The target is the E3 SUMO-protein ligase Pli1 of Schizosaccharomyces pombe: YSRPFAPVVHSRIRFRKSPFYDILEQFNAPFVVPACVGTRNTISFSFHVTPPALSKLLNDPKQYRVYLFSTPSETIGFGNCLMEFPTPQMELRINNQVAHANYRRLKGKPGTTNPADITDLVSKYAGPPGNNVVIYYMNSTKSYSVVVCFVKVY

The starting antibody Fv, with VH and VL each numbered sequentially: VH: EVQLVESGGGLVQPGGSLRLSCAASGFTFSDYYIHWVRQAPGKGLEWVAYITPWSGYTRYADSVKGRFTISADTSKNTAYLQMNSLRAEDTAVYYCARWRYRAFDIWGQGTLVTVSS VL: DIQMTQSPSSLSASVGDRVTITCRASQSISSYVAWYQQKPGKAPKLLIYKASSLQSGVPSRFSGSRSGTDFTLTISSLQPEDFATYYCQQYDNLPYTFGQGTKVEIK

Folding the sequences together gives this model.
Amino acid sequence: YSRPFAPVVHSRIRFRKSPFYDILEQFNAPFVVPACVGTRNTISFSFHVTPPALSKLLNDPKQYRVYLFSTPSETIGFGNCLMEFPTPQMELRINNQVAHANYRRLKGKPGTTNPADITDLVSKYAGPPGNNVVIYYMNSTKSYSVVVCFVKVY
Amino acid sequence: EVQLVESGGGLVQPGGSLRLSCAASGFTFSDYYIHWVRQAPGKGLEWVAYITPWSGYTRYADSVKGRFTISADTSKNTAYLQMNSLRAEDTAVYYCARWRYRAFDIWGQGTLVTVSS
Amino acid sequence: DIQMTQSPSSLSASVGDRVTITCRASQSISSYVAWYQQKPGKAPKLLIYKASSLQSGVPSRFSGSRSGTDFTLTISSLQPEDFATYYCQQYDNLPYTFGQGTKVEIK
């Protein structure tokens, strides 16, 4: 008689705190990168930098950065999420340029992967079409949720 | 010369609608955020909304969310503020202003909106 | 939301006076505060950005400073064209918020 409930949708991911940066703002709703075993997949989304964030990026580029984060989608409701990319067999492109990131975990240690610093690839204008993220990947055994965040680094 | 010019203000009854325009010249319109800021008579300044003119990303102050819609037409270098369900407290001079990184460096001269029975 | 509490709400001063206007943020913010001048019937004009940086074309008698959550605009020697209303604005986070203004009058 009632509709099946929709799964709880989390608009924000709470990552474990880091001594090296503070997450100030999340630019996009968590974007799901589906599991993909034995095939290649390409997926994309967009984000824009808010006016206060752009001001800080342009005025204080050593302190303020844009990081791309990823965590298993199953964990996003619990807080203290650990940074983990879907697979080492992936490539990020931001505005058609390859991002340089280490997608690999240290052996046996969750949370040892750094977020991707994509700041130098992010548009420094309000202009079109915003910022495009393309993820090429294969052999991800889980779904991952991806967000782009504005951070202050120490 | 870098310039923003507002138009479309006037007298409107409560519950009515009005559309403001903000015409830009002398700079690359699509490179900037365009904001609306309003000032009630004899009062201070209140931020209303912004748009990214090409991509259409928007954000609104809570006081106008759901009633006002900001839009842009990059072929005309013009931003718009559609104001619906107007209330007496919306009475103000409405300014458009541009933003990239140094606060609001260019403002229009404003257009008065009066919401009164 | 970040509230900006500006004081005084008005002041009277003579040409040549040193004028100080203070704006206090309701919470810890960085130096992303601007100051504007507004004359009757005119749009605001940017004076200071990032707490202490002077906008191009603004006379050097205007200066800005920060101490904790207090931001100050100083006019070192008031001129006849400086009689106006002054506003602070935080742009550390949305929504952007302004102080209530300080009217600087002749006397």
């Amino acid at each position: 008689y009632s509709r099946p409930f929709a799964p709880v949708v989390h608009s924000r991911i709470r990552f474990r705190k880091s001594p090296f940066y503070d997450i100030l703002e999340q630019f996009n709703a968590p974007f799901v990168v589906p599991a993909c075993v034995g095939t290649r997949n390409t997926i994309s989304f967009s984000f824009h930098v808010t006016p206060p964030a752009l001001s800080k990026l342009l005025n204080d580029p050593k302190q303020y950065r844009v990081y791309l984060f990823s965590t298993p989608s199953e964990t996003i409701g619990f807080g203290n999420c650990l940074m983990e990319f879907p697979t080492p067999q992936m490539e990020l492109r931001i505005n058609n340029q390859v991002a340089h990131a280490n997608y690999r975990r240290l052996k046996g240690k969750p949370g040892t992967t750094n977020p991707a610093d994509i700041t130098d690839l992010v548009s420094k204008y309000a202009g079109p079409p915003g910022n495009n993220v393309v993820i090429y990947y294969m052999n991800s055994t889980k779904s991952y949720s991806v967000v782009v965040c504005f951070v202050k680094v120490y | 010369e870098v310039q923003l010019v507002e138009s479309g203000g006037g007298l409107v009854q409560p519950g009515g609608s009005l559309r403001l325009s903000c015409a830009a010249s002398g700079f690359t319109f699509s490179d900037y955020y365009i904001h609306w800021v309003r000032q009630a008579p004899g009062k201070g300044l209140e931020w209303v909304a912004y748009i990214t003119p090409w991509s259409g990303y928007t954000r609104y102050a809570d006081s106008v969310k759901g009633r006002f819609t900001i839009s842009a037409d990059t072929s005309k270098n013009t931003a718009y503020l559609q104001m619906n369900s107007l209330r007496a407290e919306d009475t103000a001079v409405y300014y458009c202003a541009r933003w990239r990184y140094r606060a609001f460096d260019i403002w229009g001269q404003g257009t008065l909106v009066t919401v009164s029975s | 939301d970040i509230q900006m509490t500006q004081s005084p709400s008005s002041l009277s001063a003579s040409v040549g006076d040193r004028v100080t206007i203070t704006c206090r943020a309701s919470q810890s913010i960085s130096s992303y505060v601007a100051w504007y001048q507004q004359k009757p019937g005119k749009a605001p004009k940017l004076l200071i950005y990032k707490a202490s940086s002077l906008q191009s074309g603004v006379p050097s008698r205007f200066s800005g400073s920060r101490s904790g959550t207090d931001f100050t605009l100083t006019i070192s020697s008031l001129q006849p064209e400086d009689f106006a209303t002054y506003y602070c604005q935080q742009y550390d986070n949305l929504p952007y918020t302004f102080g209530q203004g300080t009217k600087v009058e002749i006397k």

All structures and binding changes here are computed predictions rather than measurements.

Grafting VH Trp54Tyr and VL Ser30Tyr onto the starting design probably loosens its predicted grip. Tyrosine lies against target Pro128 and Pro129 just as tryptophan does, since either flat ring can cover a proline. VL position 30 stays peripheral, trading a glancing contact with target Lys56 for one with Lys152. These contacts do not explain a loss, and the start remains the working design.

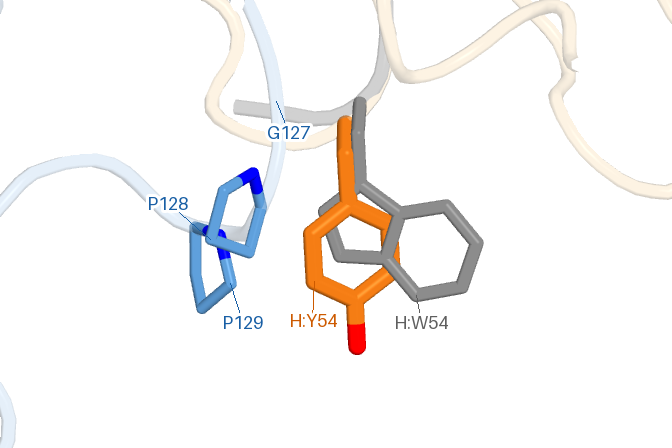
VH Trp54Tyr beside target Gly127, Pro128 and Pro129, with the old side chain gray, the new one orange and the target blue. Here and below, any dashes link polar atoms that lie close in one sampled model; the text goes by what most predictions agree on, which may be fewer bonds.

If you make VH Asp31Ile, predicted binding falls sharply. The aspartate rests against target Tyr125 and shares a backbone hydrogen bond with target Ala126. A branched, nonpolar side chain might disturb that pairing, but the variant cannot be placed reliably enough to tell. VH Asp31 stays.

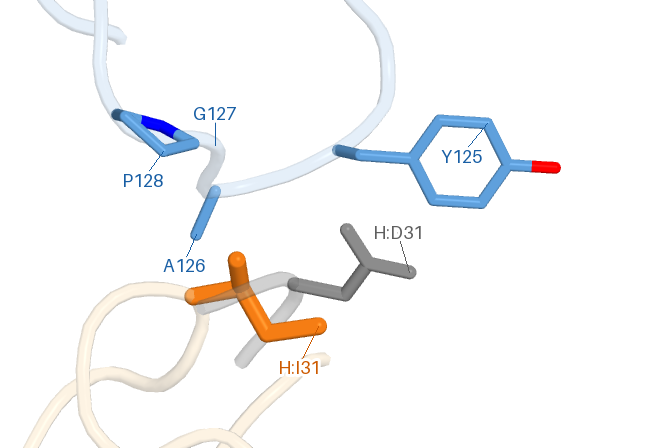
VH Asp31Ile near target Tyr125 to Pro128.

Incorporating VH Trp54Tyr and VH Arg102Asp is expected to boost affinity. The tyrosine again covers target Pro128 and Pro129, while the aspartate grazes target Ser55 and Asn59, where arginine has no steady partner. Other residues shift too: VH Tyr57, VH Tyr101 and VL Tyr96 gain contact with target Phe47, Leu54 and Pro51 respectively, while VH Trp99 leaves target Pro51 and Ser55, and VH Tyr101 loses its packing against Ser55. A shorter side chain at VH 102 may let CDR-H3 settle differently, though neither swap is tested alone. Both enter the working design.

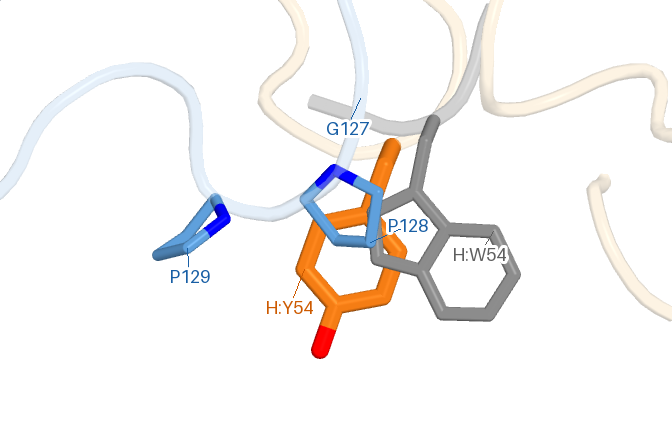
VH Trp54Tyr against target Gly127, Pro128 and Pro129.

Introducing VH Ile34Met, Arg100Ser and Asp102Asn keeps predicted affinity about the same. VH positions 34 and 100 have no steady target contact before or after. The asparagine turns a light touch into a hydrogen bond with target Asn59, but VH Tyr33 slips off target Thr50 and VL Tyr96 off target Pro51. The working design is unchanged.

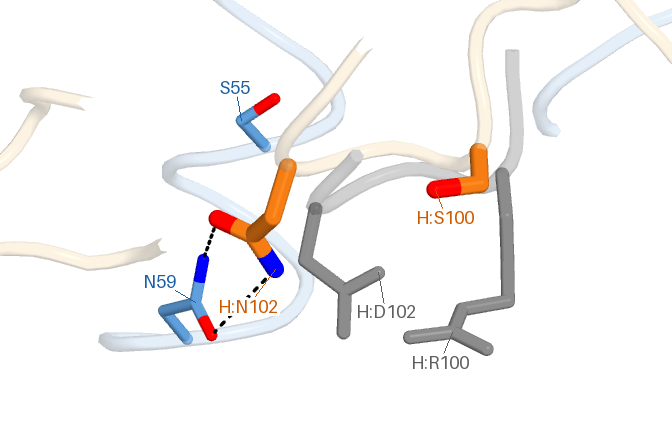
VH Asp102Asn and Arg100Ser, with target Ser55 and Asn59.

VH Thr52Ile with VH Asp102Arg is predicted to be highly detrimental to binding. The threonine sits at the edge of target His48 and Ala126, where the larger isoleucine may not fit, and arginine restores a long cation near target Ser55 and Asn59. With no trustworthy model of this complex, either swap could be responsible. Both are dropped.

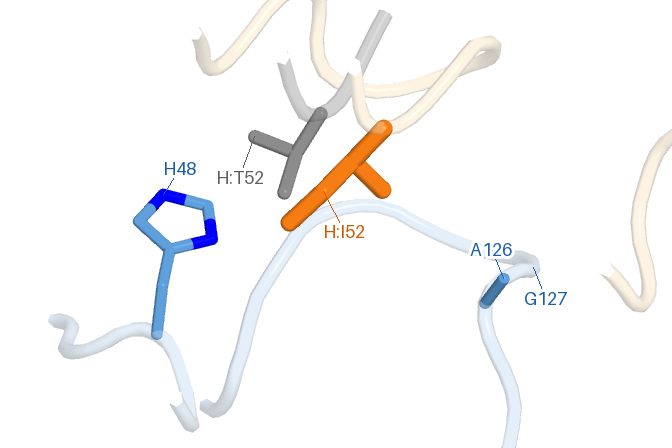
VH Thr52Ile near target His48, Ala126 and Gly127.

Grafting just VH Arg100Ser and Asp102Asn onto the working design leaves its modelled grip essentially unchanged. VH position 100 again has no steady partner, and the asparagine again bonds to target Asn59. A new hydrogen bond can be worth little, perhaps because both amides must give up water to form it. The pair is not adopted.

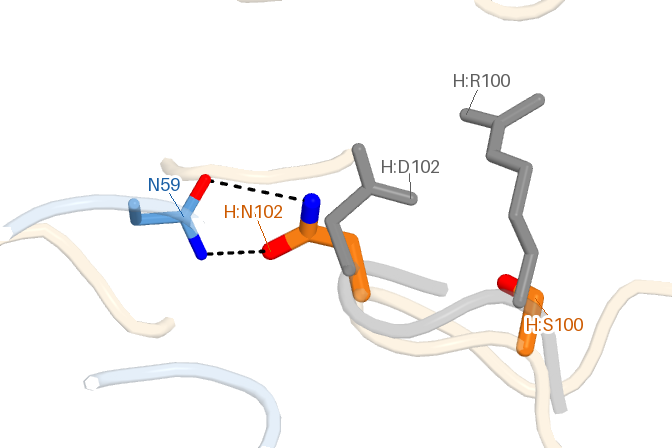
VH Asp102Asn and Arg100Ser, with target Asn59.

If you make VH Asp31Phe along with VL Lys50Arg, Tyr91Ser and Leu94Met, computed binding goes down. The whole antibody sits differently. VH 31 moves from the target's Ala126 loop to Pro51, and VL 50 from target Asn59 to a hydrogen bond with Ser55. VL 91 exchanges ring contact with target Ser55 for a backbone bond to Lys56, while VL 94 leaves target Pro52 to brush Asp22 and Leu24. No single swap can be blamed, and none is kept.

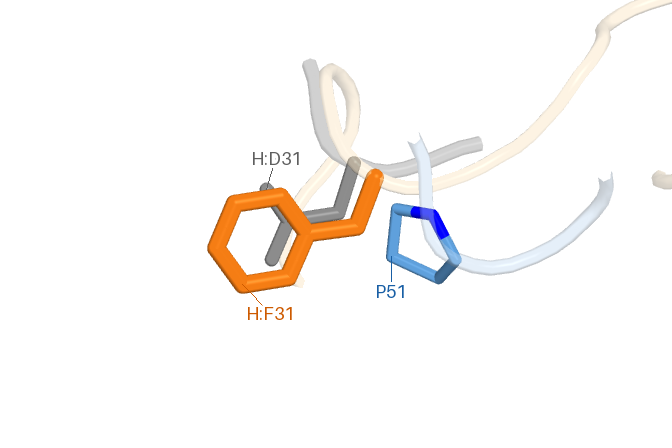
VH Asp31Phe near target Pro51, with the old binder laid onto the new pose.

Incorporating VH Tyr57Trp and Asp102Arg is predicted to reduce affinity. The tyrosine hydrogen-bonds to the backbone of target Ser46 and Phe47. Tryptophan covers the same stretch but lacks the hydroxyl and loses those bonds. The arginine only skims target Ser55, and the contacts of VH Tyr101 with target Leu54 and VL Tyr96 with target Pro51 disappear. Gains elsewhere, including a salt bridge from VL Lys50 to target Asp60, apparently do not compensate, so the variant is set aside.

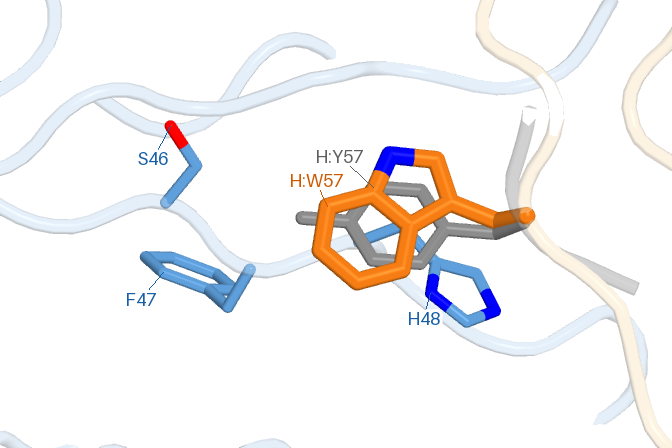
VH Tyr57Trp alongside target Ser46, Phe47 and His48.

Introducing VH Arg100Ser and Asp102Asn together with VL Asn93Asp and Tyr96Phe raises predicted affinity. The VH pair, with its bond to target Asn59, is neutral alone, which points to the VL swaps or to the combination. Phenylalanine keeps tyrosine's hold on target Pro51 and Pro52 without bringing a hydroxyl to that nonpolar surface, and VH Trp99 regains Pro51. VL 93 only brushes target Pro52 in either form, so the contacts reveal no role for its new charge. All four swaps join the working design.

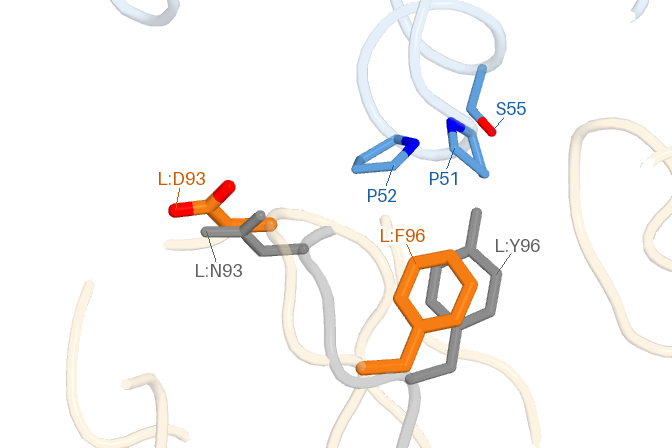
VL Tyr96Phe and Asn93Asp, with target Pro51, Pro52 and Ser55.

VL Ser53Asn with VL Phe96Tyr is computed to be roughly neutral for binding. VL 53 stays off the interface. The restored tyrosine keeps target Pro52, but both it and VH Trp99 lose target Pro51. New hydrogen bonds from VH Asp31 to target Gly127 and VL Lys50 to target Asn59 may offset this. The result cautions against crediting the preceding gain to phenylalanine alone. The working design retains VL Ser53 and Phe96.

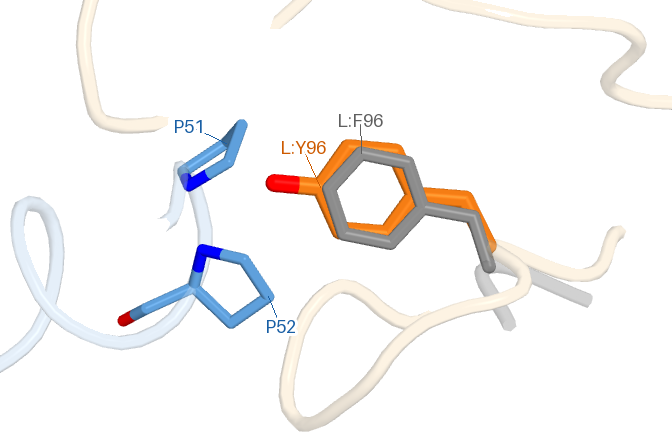
VL Phe96Tyr beside target Pro51 and Pro52.

Grafting on VH Tyr32Trp, Tyr50Trp and Asn102Gln greatly weakens the predicted grip. VH Tyr32 has no steady partner, but VH Tyr50 bonds to target His48 while leaning on Pro51, and VH Asn102 bonds to target Asn59. Each replacement is larger and might spoil that fit, although no dependable structure emerges to confirm it. All are discarded.

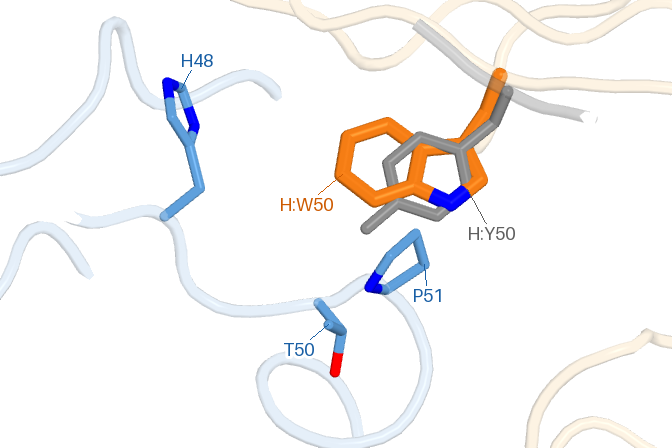
VH Tyr50Trp near target His48, Thr50 and Pro51.

If you make VH Ser55Thr, predicted binding goes up. Serine lies against target Pro129, whereas threonine lightly touches target His48. Nearby, VH Thr52 now nestles against target His48 and Ala126, though VH Tyr57 loses its packing with target Phe47. The extra methyl group may act indirectly, shaping CDR-H2 so that a neighbor fits more closely. This swap is carried forward.

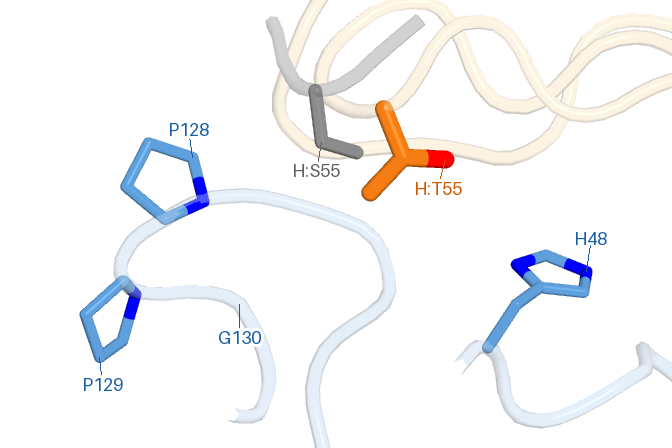
VH Ser55Thr with target His48 and Pro128 to Gly130.

Incorporating VL Ser31Asn is not expected to alter affinity appreciably. Neither side chain engages the target steadily. Across the interface, VH Asp31 gains a hydrogen bond to target Tyr125, target His48 switches its bond from VH Tyr50 to VH Thr55, and VH Thr52 loses its close fit. These shifts seem to cancel, and VL Ser31 stays.

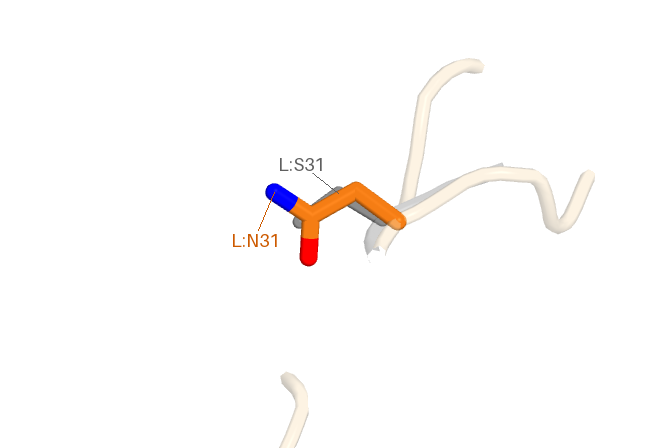
VL Ser31Asn, with no target residue close enough to draw.

Introducing VH Ser30Gln, Tyr33Ile and Tyr54Leu lowers predicted affinity steeply. VH Ser30 merely skirts the target, but VH Tyr33 bonds to the backbone of target Val49 and touches Thr50, Pro51, Leu54 and Ala126, while VH Tyr54 spans target Gly127 to Gly130. Losing both rings is a plausible cause, though the swaps come together and the variant has no reliable placement. None is kept.

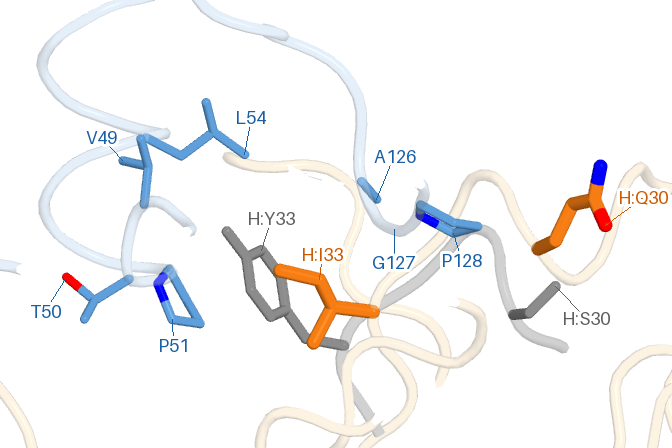
VH Tyr33Ile and Ser30Gln, with target Val49 to Pro51, Leu54 and Ala126 to Pro128.

The best design overall carries VH Trp54Tyr, Ser55Thr, Arg100Ser and Arg102Asn, plus VL Asn93Asp and Tyr96Phe. It is predicted to bind far better than the start, with moderate confidence in the modelled interface.

Its sequence is: VH: EVQLVESGGGLVQPGGSLRLSCAASGFTFSDYYIHWVRQAPGKGLEWVAYITPYTGYTRYADSVKGRFTISADTSKNTAYLQMNSLRAEDTAVYYCARWSYNAFDIWGQGTLVTVSS VL: DIQMTQSPSSLSASVGDRVTITCRASQSISSYVAWYQQKPGKAPKLLIYKASSLQSGVPSRFSGSRSGTDFTLTISSLQPEDFATYYCQQYDDLPFTFGQGTKVEIK

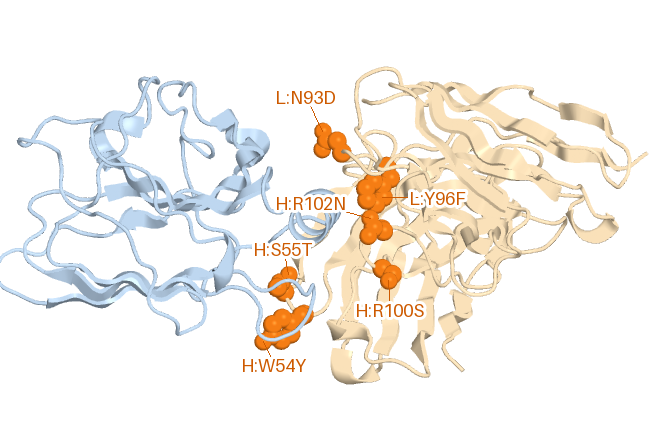
The final complex, with the target pale blue, the binder pale orange and side chains that differ from the start as orange spheres.

The predictions favor a binder that lays rings over this target's prolines. VH Tyr33, Tyr50 and Trp99, with VL Phe96 and Leu94, surround target Pro51 and Pro52, while VH Tyr54 covers the target's Pro128–Pro129 loop. VH Tyr101 meets target Leu54 and Leu58, and VL Tyr91 meets target Ser55. Near target His48, they favor threonines at VH 52 and 55 and tyrosines at VH 50 and 57. The polar edge calls for matching partners: VL Asp92 for target Lys56, VL Lys50 and Tyr32 for target Asp60, and a short asparagine or aspartate at VH 102 near target Asn59.

The clearest thing to avoid is isoleucine at VH 31. With less certainty, because the swaps come in groups, the predictions also disfavor extra bulk at VH 50, 52 and 57, long side chains at VH 102, and aliphatic replacements for the rings at VH 33 and 54.